Researcher: The target is a GIY-YIG nuclease family protein from Flavobacterium, possibly just one domain of it, and the binder is an antibody Fv.

Target sequence: MQFCYLYIFTNVARTYLYIGATDDLTQKLEEHKLIACSSFSKEIHATHLIYFETFSKLSLAESRVAEIKKWKESQKWRLIMRANPCLSELLWLDSETTAA

Starting Fv: VH: EVQLVESGGGLVQPGGSLRLSCAASGFTSDDDIIHWVRQAPGKGLEWVASIFLRDGGTYYADSVKGRFTISADTSKNTAYLQMNSLRAEDTAVYYCARLTIDRDDLTITEYWGQGTLVTVSS VL: DIQMTQSPSSLSASVGDRVTITCRASQSIYNNLAWYQQKPGKAPKLLIYSTRRLESGVPSRFSGSRSGTDFTLTISSLQPEDFATYYCQQRYGSTSTFGQGTKVEIK

The two are predicted to dock like this:
Amino acid sequence: MQFCYLYIFTNVARTYLYIGATDDLTQKLEEHKLIACSSFSKEIHATHLIYFETFSKLSLAESRVAEIKKWKESQKWRLIMRANPCLSELLWLDSETTAA
Amino acid sequence: EVQLVESGGGLVQPGGSLRLSCAASGFTSDDDIIHWVRQAPGKGLEWVASIFLRDGGTYYADSVKGRFTISADTSKNTAYLQMNSLRAEDTAVYYCARLTIDRDDLTITEYWGQGTLVTVSS
Amino acid sequence: DIQMTQSPSSLSASVGDRVTITCRASQSIYNNLAWYQQKPGKAPKLLIYSTRRLESGVPSRFSGSRSGTDFTLTISSLQPEDFATYYCQQRYGSTSTFGQGTKVEIK
Repeated sequence: MQFCYLYIFTNVARTYLYIGATDDLTQKLEEHKLIACSSFSKEIHATHLIYFETFSKLSLAESRVAEIKKWKESQKWRLIMRANPCLSELLWLDSETTAA
Repeated sequence: EVQLVESGGGLVQPGGSLRLSCAASGFTSDDDIIHWVRQAPGKGLEWVASIFLRDGGTYYADSVKGRFTISADTSKNTAYLQMNSLRAEDTAVYYCARLTIDRDDLTITEYWGQGTLVTVSS
Repeated sequence: DIQMTQSPSSLSASVGDRVTITCRASQSIYNNLAWYQQKPGKAPKLLIYSTRRLESGVPSRFSGSRSGTDFTLTISSLQPEDFATYYCQQRYGSTSTFGQGTKVEIK
């Protein structure tokens, strides 16, 4: 058993939300950063993780994604800001050998 | 800091029931996993059950399916293991463990209780 | 269930020795492996999760690696506080299993 995630990425300016689900958040973050590196417009690429929720199954995370996508944008931002009021990028450890 | 305290262990006859509790103090997170792990005297570790707090998803080892039920009451910051139809081979120290994701750096921290002894003997 | 075959079951070593402990999974578990240390009468302590990530406060002399379904815990220079029993644990899918443990003793 492993965590499954609902995740929310944003762009540098914090004007766009990308909402998805994954069973491998580190891989998903790397994918988003790679796509941004291959594009001339960085404002449309959401590379900054700002919110997550954990789930026991990917299908439950996907259902939560579908639920949140129906919300008004203000409701999405309120959900995020309740947990992350500064909209700070959450650091996902990409080093598998570094001690904190 | 999260601290975990197990309780509810004791001596019980085969076929009996016990309810273990795992009380946490410190903070509450909707995104934690709680595990029960047992260790028979002089033996290795055996995973028993897990519960995901956000969606209530549960998983059980084959050796306990249908007999044990894991649950959580987030308002009391407490997890439970209801053990029914106990057998001699269920004799062990039962640990609860809580796996927490740090919201700032996403590192995983795992906290363990001290364990509670369950003895199943006629 | 996914079987975890841990070896050796015990070993004797001196302070300063390099120690390696291996676990083999009966099927692919990708990087879903943890290493634990347990001292007598105490709860287990997580050392490494996700194959090679050290938990906070774990000394850098501990490291983990993988080759396919073979996983290794290495202690680069054994210290007096490292004499304990070590377990691997797989966390893949809907179940979890531990290896049988490796006791590291003073030579």

Where is the site?

Modeller: It centres on the target's N-terminus, Met1 to Tyr5, and the strand and loop from Phe52 to Ser56, with the loop around Leu90 alongside. Numbering runs sequentially along each chain, without an antibody scheme. All structures and outcomes here are computed, and no experiment supports them.

Researcher: The first trial makes VH D55G, VH D105L and VL L54I. What happens?

Modeller: Predicted affinity is much lower. VH Asp55 lies against target Phe55, Ser56 and Leu60 and hydrogen-bonds to Ser56, while the other two positions make little contact. Glycine has no side chain to do that job, a plausible cause, but the variant cannot be placed reliably. The starting design remains the incumbent.

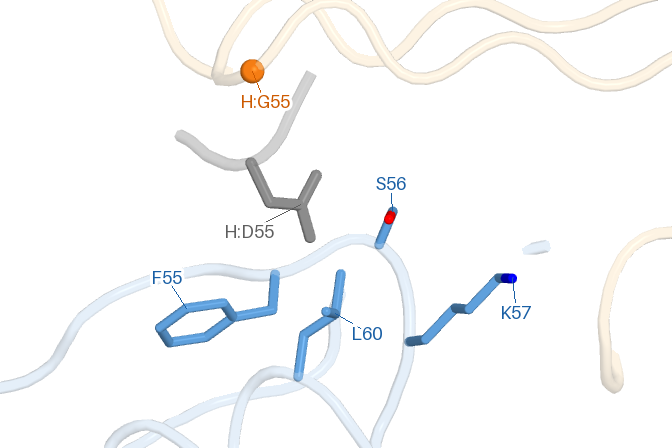
VH D55G beside target Phe55, Ser56 and Leu60, with the old residue gray, the new orange and the target blue. Dashes in these pictures mark polar contacts in a single prediction; some don't hold up in repeat predictions, and the text doesn't count them.

Researcher: What about VL N32L with VL G93S?

Modeller: The pair is predicted to weaken binding. VL Leu32 sits more closely against target Gln2, and VL Ser93 keeps glycine's backbone bond to Met1. However, VH Asp55 loses its packing with target Ser56, and VH Thr107 with Leu93, which may outweigh the gain.

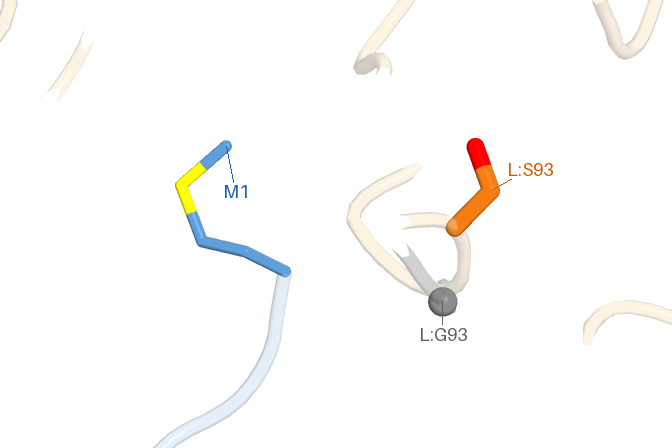
VL G93S beside target Met1.

Researcher: And VH D55S with VL Y92S and G93S?

Modeller: These are predicted to diminish binding sharply, and no dependable structure emerges. Both VL positions originally bond to target Met1 through their backbones. Serine may be too short to replace the VH Asp55 carboxylate at target Ser56, though the VL loop could also be disturbed.

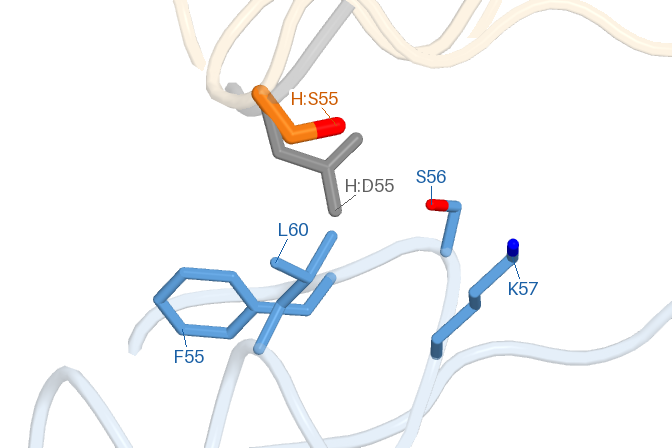
VH D55S, laid onto the earlier pose, near target Phe55, Ser56 and Leu60.

Researcher: How do VH D31E, VH L106Y and VL L54H fare?

Modeller: Predicted affinity is lower. VH Asp31 forms a network of hydrogen bonds with target Thr54, of which the longer glutamate keeps only the one from its own backbone. VH Tyr106 gains a hydrogen bond to target Tyr5 but gives up leucine's backbone bond to Leu91. VL position 54 makes no lasting contact either way. Extra reach seems a poor trade for the original geometry.

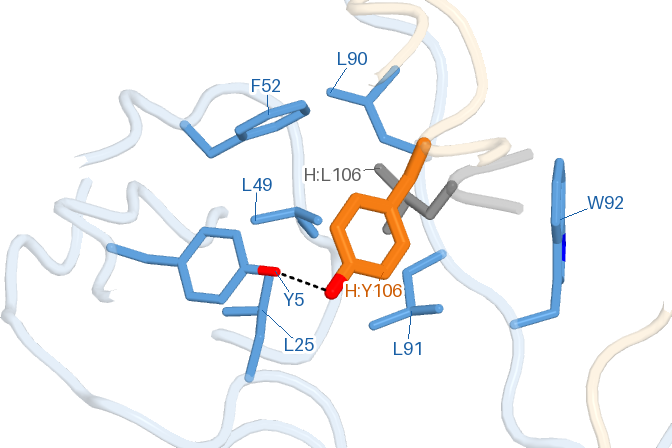
VH L106Y among target Tyr5, Phe52, Leu90 and Leu91.

Researcher: What do VL R91W and G93N do?

Modeller: Predicted affinity is about the same, so the incumbent stays. Both positions lose their backbone bonds to target Met1, but the tryptophan rests against Met1 and the asparagine's backbone bonds to Gln2. These exchanges may roughly cancel.

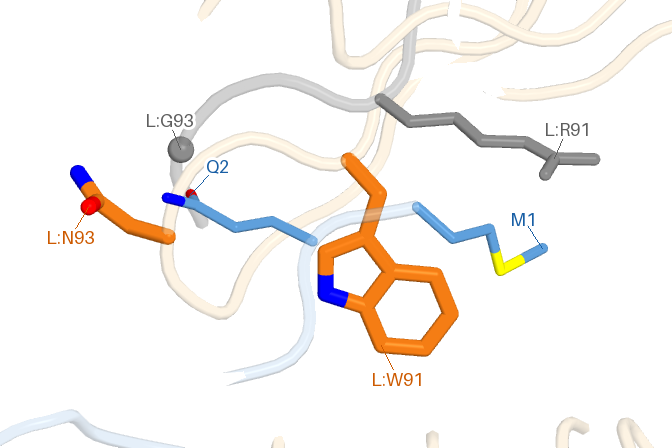
VL R91W and G93N beside target Met1 and Gln2.

Researcher: And VL R91K, G93V and S94V?

Modeller: They are predicted to weaken binding greatly, leaving the pose uncertain. This loop holds target Met1 through the backbone of VL Arg91 and Gly93. Adjacent beta-branched valines might disfavor the shape those bonds need.

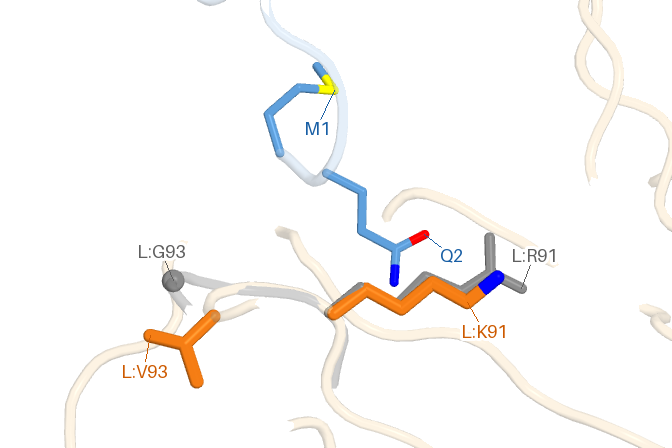
VL R91K and G93V near target Met1 and Gln2.

Researcher: What comes of VH S50Y, R54F and L106I?

Modeller: Predicted affinity is far lower, with no trustworthy placement. Phenylalanine cannot reproduce the salt bridge from VH Arg54 to target Glu53. Tyrosine might crowd target Met1, which VH Ser50 only grazes, and isoleucine might alter the fit against target Phe52 and Leu90. The trial doesn't separate these possibilities.

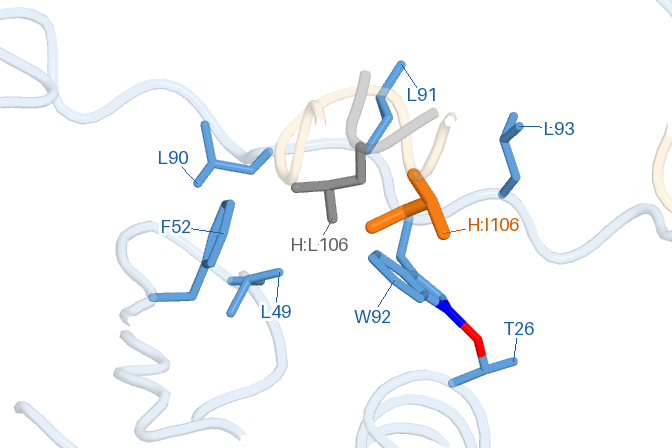
VH L106I, laid onto the earlier pose, among target Leu49, Phe52, Leu90 and Trp92.

Researcher: How about VH D31N with VL G93R?

Modeller: This pair is predicted to strengthen binding and becomes the incumbent. Asparagine matches aspartate's length and keeps the Thr54 hydrogen bonds that glutamate partly loses, while its packing shifts from target Glu53 to Phe52. VL Arg93 retains the backbone bond to target Met1 and adds others to Gln2. VH Arg103 loses hold of target Phe52, apparently an affordable cost. Neither replacement can be credited alone.

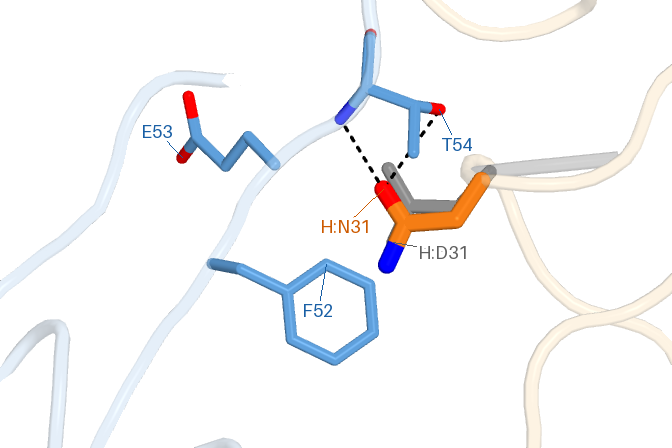
VH D31N beside target Phe52, Glu53 and Thr54.

Researcher: From there, what do VH I101W and VL S94T give?

Modeller: Predicted binding is essentially unchanged, and they aren't kept. Tryptophan covers target Phe3, Tyr5 and Phe52, as isoleucine does, and also reaches Thr54. VL position 94 still only brushes Met1. Lost hydrogen bonds, from VH Asn31 to Thr54 and VL Arg93 to Gln2, may offset the wider coverage.

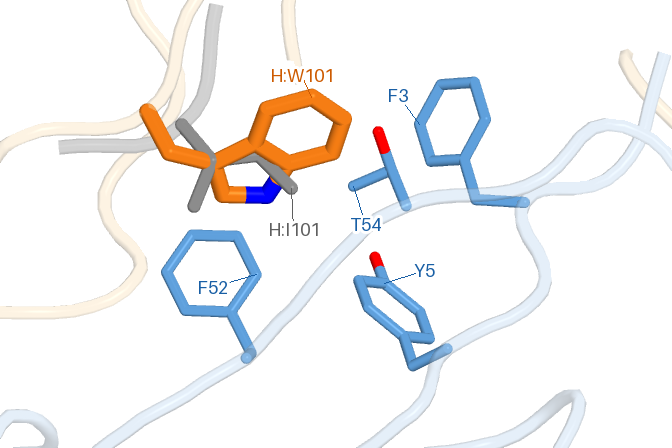
VH I101W among target Phe3, Tyr5, Phe52 and Thr54.

Researcher: And VH F52L with VL R53Y?

Modeller: Predicted affinity is much lower, and the complex is poorly defined. VH Phe52 spans both central target segments, touching Met1 through Phe3 as well as Phe55 and Ser56. Leucine probably cannot fill that space, although replacing VL Arg53, which leans on target Trp92, may contribute.

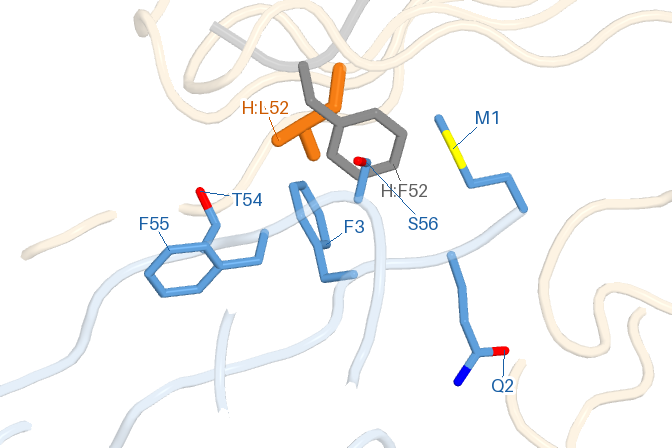
VH F52L near target Met1, Phe3, Phe55 and Ser56.

Researcher: What about VH I108E with VL E55Q and S94T?

Modeller: Together they are predicted to boost binding, and all three carry forward. The contacts don't explain why. Before and after, VH position 108 skims target Phe3, VL position 94 skims Met1, and VL position 55 has no stable partner on the target.

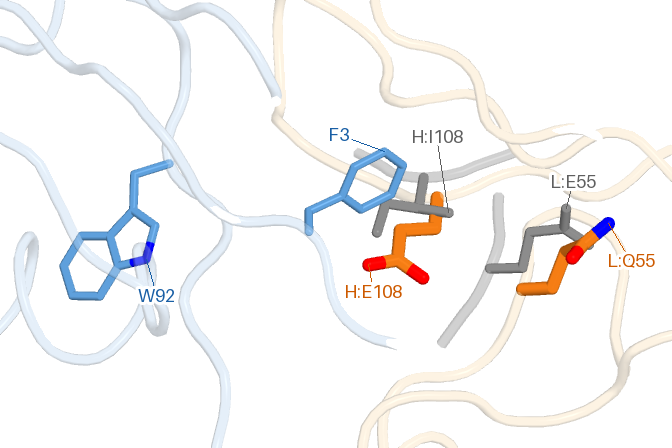
VH I108E and VL E55Q with target Phe3 and Trp92.

Researcher: How does VH D30S do with VL R91W and R93N?

Modeller: The set is predicted to diminish binding greatly. VH position 30 stays marginal, but VL Trp91 keeps only packing on target Met1, and VL Asn93 disengages. Their backbone bonds to Met1 and Gln2 vanish, as does the one from VL Thr95 to Met1. The same tryptophan and asparagine are neutral in the starting design, perhaps because it has less of a network to lose.

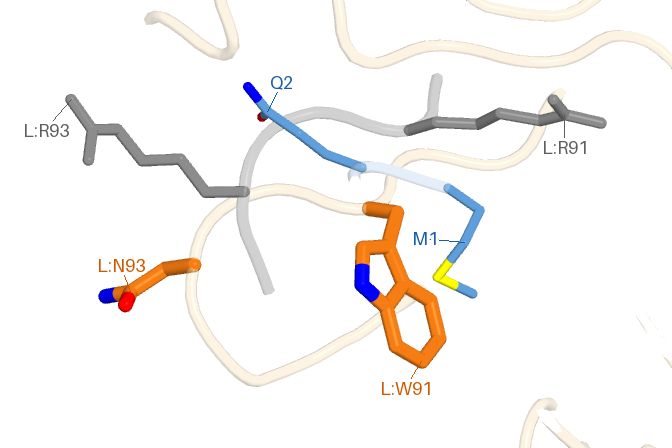
VL R91W and R93N beside target Met1 and Gln2.

Researcher: And VH D32H with VL N31A and R91Q?

Modeller: Predicted affinity is lower. VL Gln91 preserves arginine's contacts, and VL position 31 stays off the target. The likelier trouble is VH His32, whose faint contact moves from target Thr54 to Phe3 while neighbouring VH Asn31 loses hydrogen bonds to Thr54. A new salt bridge from VL Arg93 to target Asp23 apparently doesn't compensate.

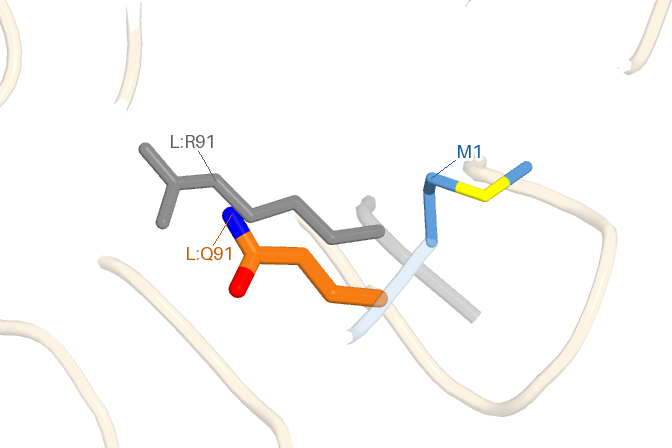
VL R91Q beside target Met1.

Researcher: What happens with VH F52Y, VH I101R and VL Y92R?

Modeller: They are predicted to weaken binding severely, and no pose is convincing. The added hydroxyl may not fit the enclosed spot VH Phe52 occupies, and arginine brings charge to where VH Ile101 meets the target's aromatic Phe3, Tyr5 and Phe52. VL Tyr92 makes only glancing contact, but its replacement could matter too.

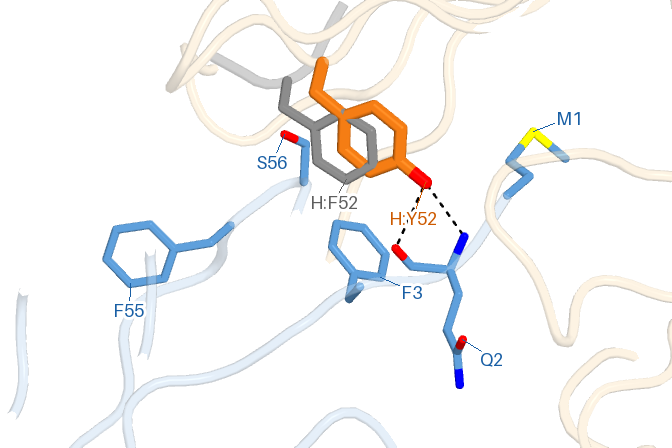
VH F52Y near target Met1, Phe3, Phe55 and Ser56.

Researcher: How about VH L99V, I101W and D105S?

Modeller: Predicted affinity is higher, making this the incumbent. Valine keeps leucine's contact with target Phe3, and tryptophan again covers the aromatic patch plus Thr54. Serine gives up aspartate's packing on target Leu93 and just grazes Leu91. Elsewhere, VL Arg52 and Leu54 pick up target Thr97. Since the earlier trial with VH I101W is neutral, the large ring may benefit from its smaller companions, but nothing isolates that effect.

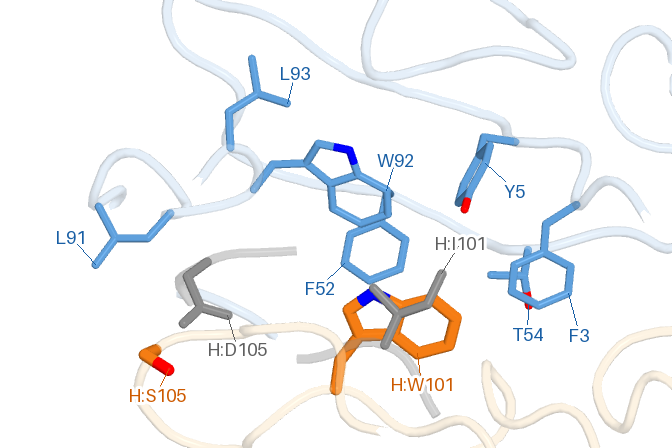
VH I101W and D105S with target Phe3, Tyr5, Phe52, Thr54, Leu91 and Leu93.

Researcher: What do VH G57N, Y59Q and T107W do?

Modeller: Predicted affinity is far lower. Asparagine gains a hydrogen bond to target Ser56 and tryptophan meets Leu93, but glutamine loses tyrosine's packing on Ser56 and its bond to that backbone. The Fv shifts, and VH Asn31 loses bonds to target Thr54. The local gains seem to come at the expense of the overall fit.

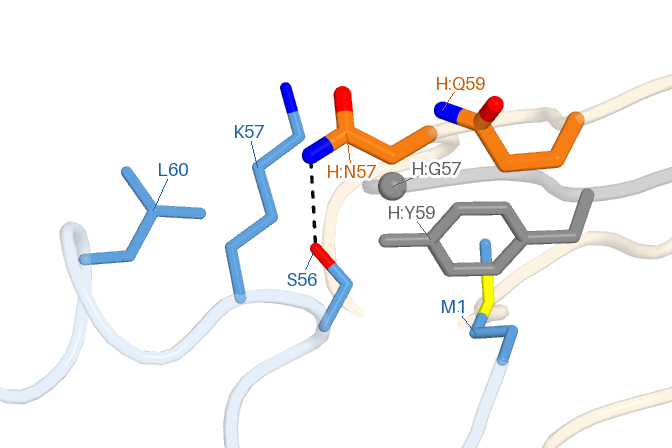
VH Y59Q and G57N near target Met1, Ser56, Lys57 and Leu60.

Researcher: And VL Y49T with VL Y92R?

Modeller: These are predicted to diminish binding. Arginine trades tyrosine's packing on target Gln2 for a hydrogen bond, while VL Asn32 loses Gln2 and VL Arg52 loses its bond to Thr97. Framework position VL 49 has no consistent target contact, so any effect there is probably indirect.

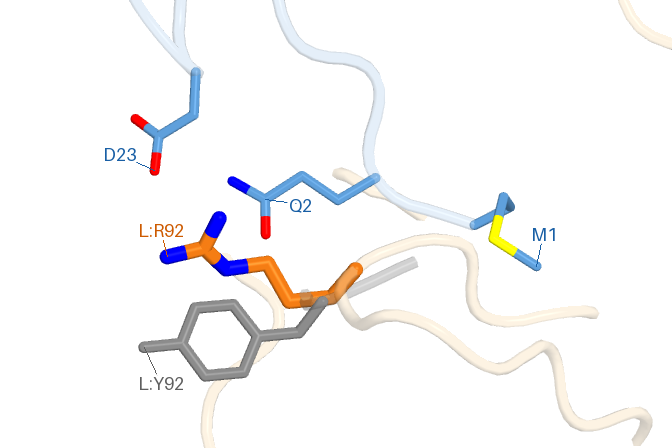
VL Y92R with target Met1, Gln2 and Asp23.

Researcher: Which design is best overall?

Modeller: The incumbent, carrying VH D31N, L99V, I101W, D105S and I108E, with VL E55Q, G93R and S94T. Its predicted affinity is far higher than the starting design's, and its interface is modelled with confidence.

Final Fv: VH: EVQLVESGGGLVQPGGSLRLSCAASGFTSDNDIIHWVRQAPGKGLEWVASIFLRDGGTYYADSVKGRFTISADTSKNTAYLQMNSLRAEDTAVYYCARVTWDRDSLTETEYWGQGTLVTVSS VL: DIQMTQSPSSLSASVGDRVTITCRASQSIYNNLAWYQQKPGKAPKLLIYSTRRLQSGVPSRFSGSRSGTDFTLTISSLQPEDFATYYCQQRYRTTSTFGQGTKVEIK

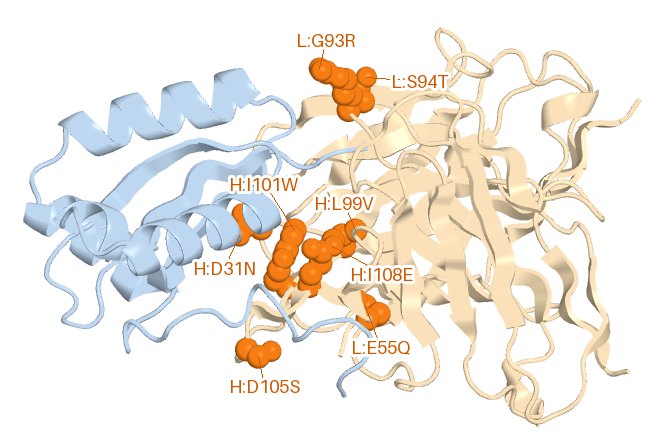
The whole final complex, with the target pale blue, the binder pale orange and side chains that differ from the start as orange spheres.

Researcher: So what does this target want from a binder?

Modeller: The predictions favor gripping the N-terminus and the neighbouring strand together. Target Met1 and Gln2 take backbone hydrogen bonds from VL Arg91, Arg93 and Thr95, so loop shape appears important, with the VL Tyr92 ring against Gln2. The target's aromatic Phe3, Tyr5 and Phe52 suit hydrophobic side chains at VH 33, 99, 101 and 106, while VH Phe52 bridges the two segments.

Along the polar edge, they favor a short hydrogen-bonding residue at VH 31 for target Thr54, VH Arg54 opposite Glu53, and VH Asp55 and Tyr59 at Ser56.

They argue against shrinking VH Asp55, lengthening VH 31, replacing VH Phe52, Arg54 or Tyr59, putting charge at VH 101, or disrupting the VL backbone bonds. Because every trial combines replacements, each of these preferences remains an inference.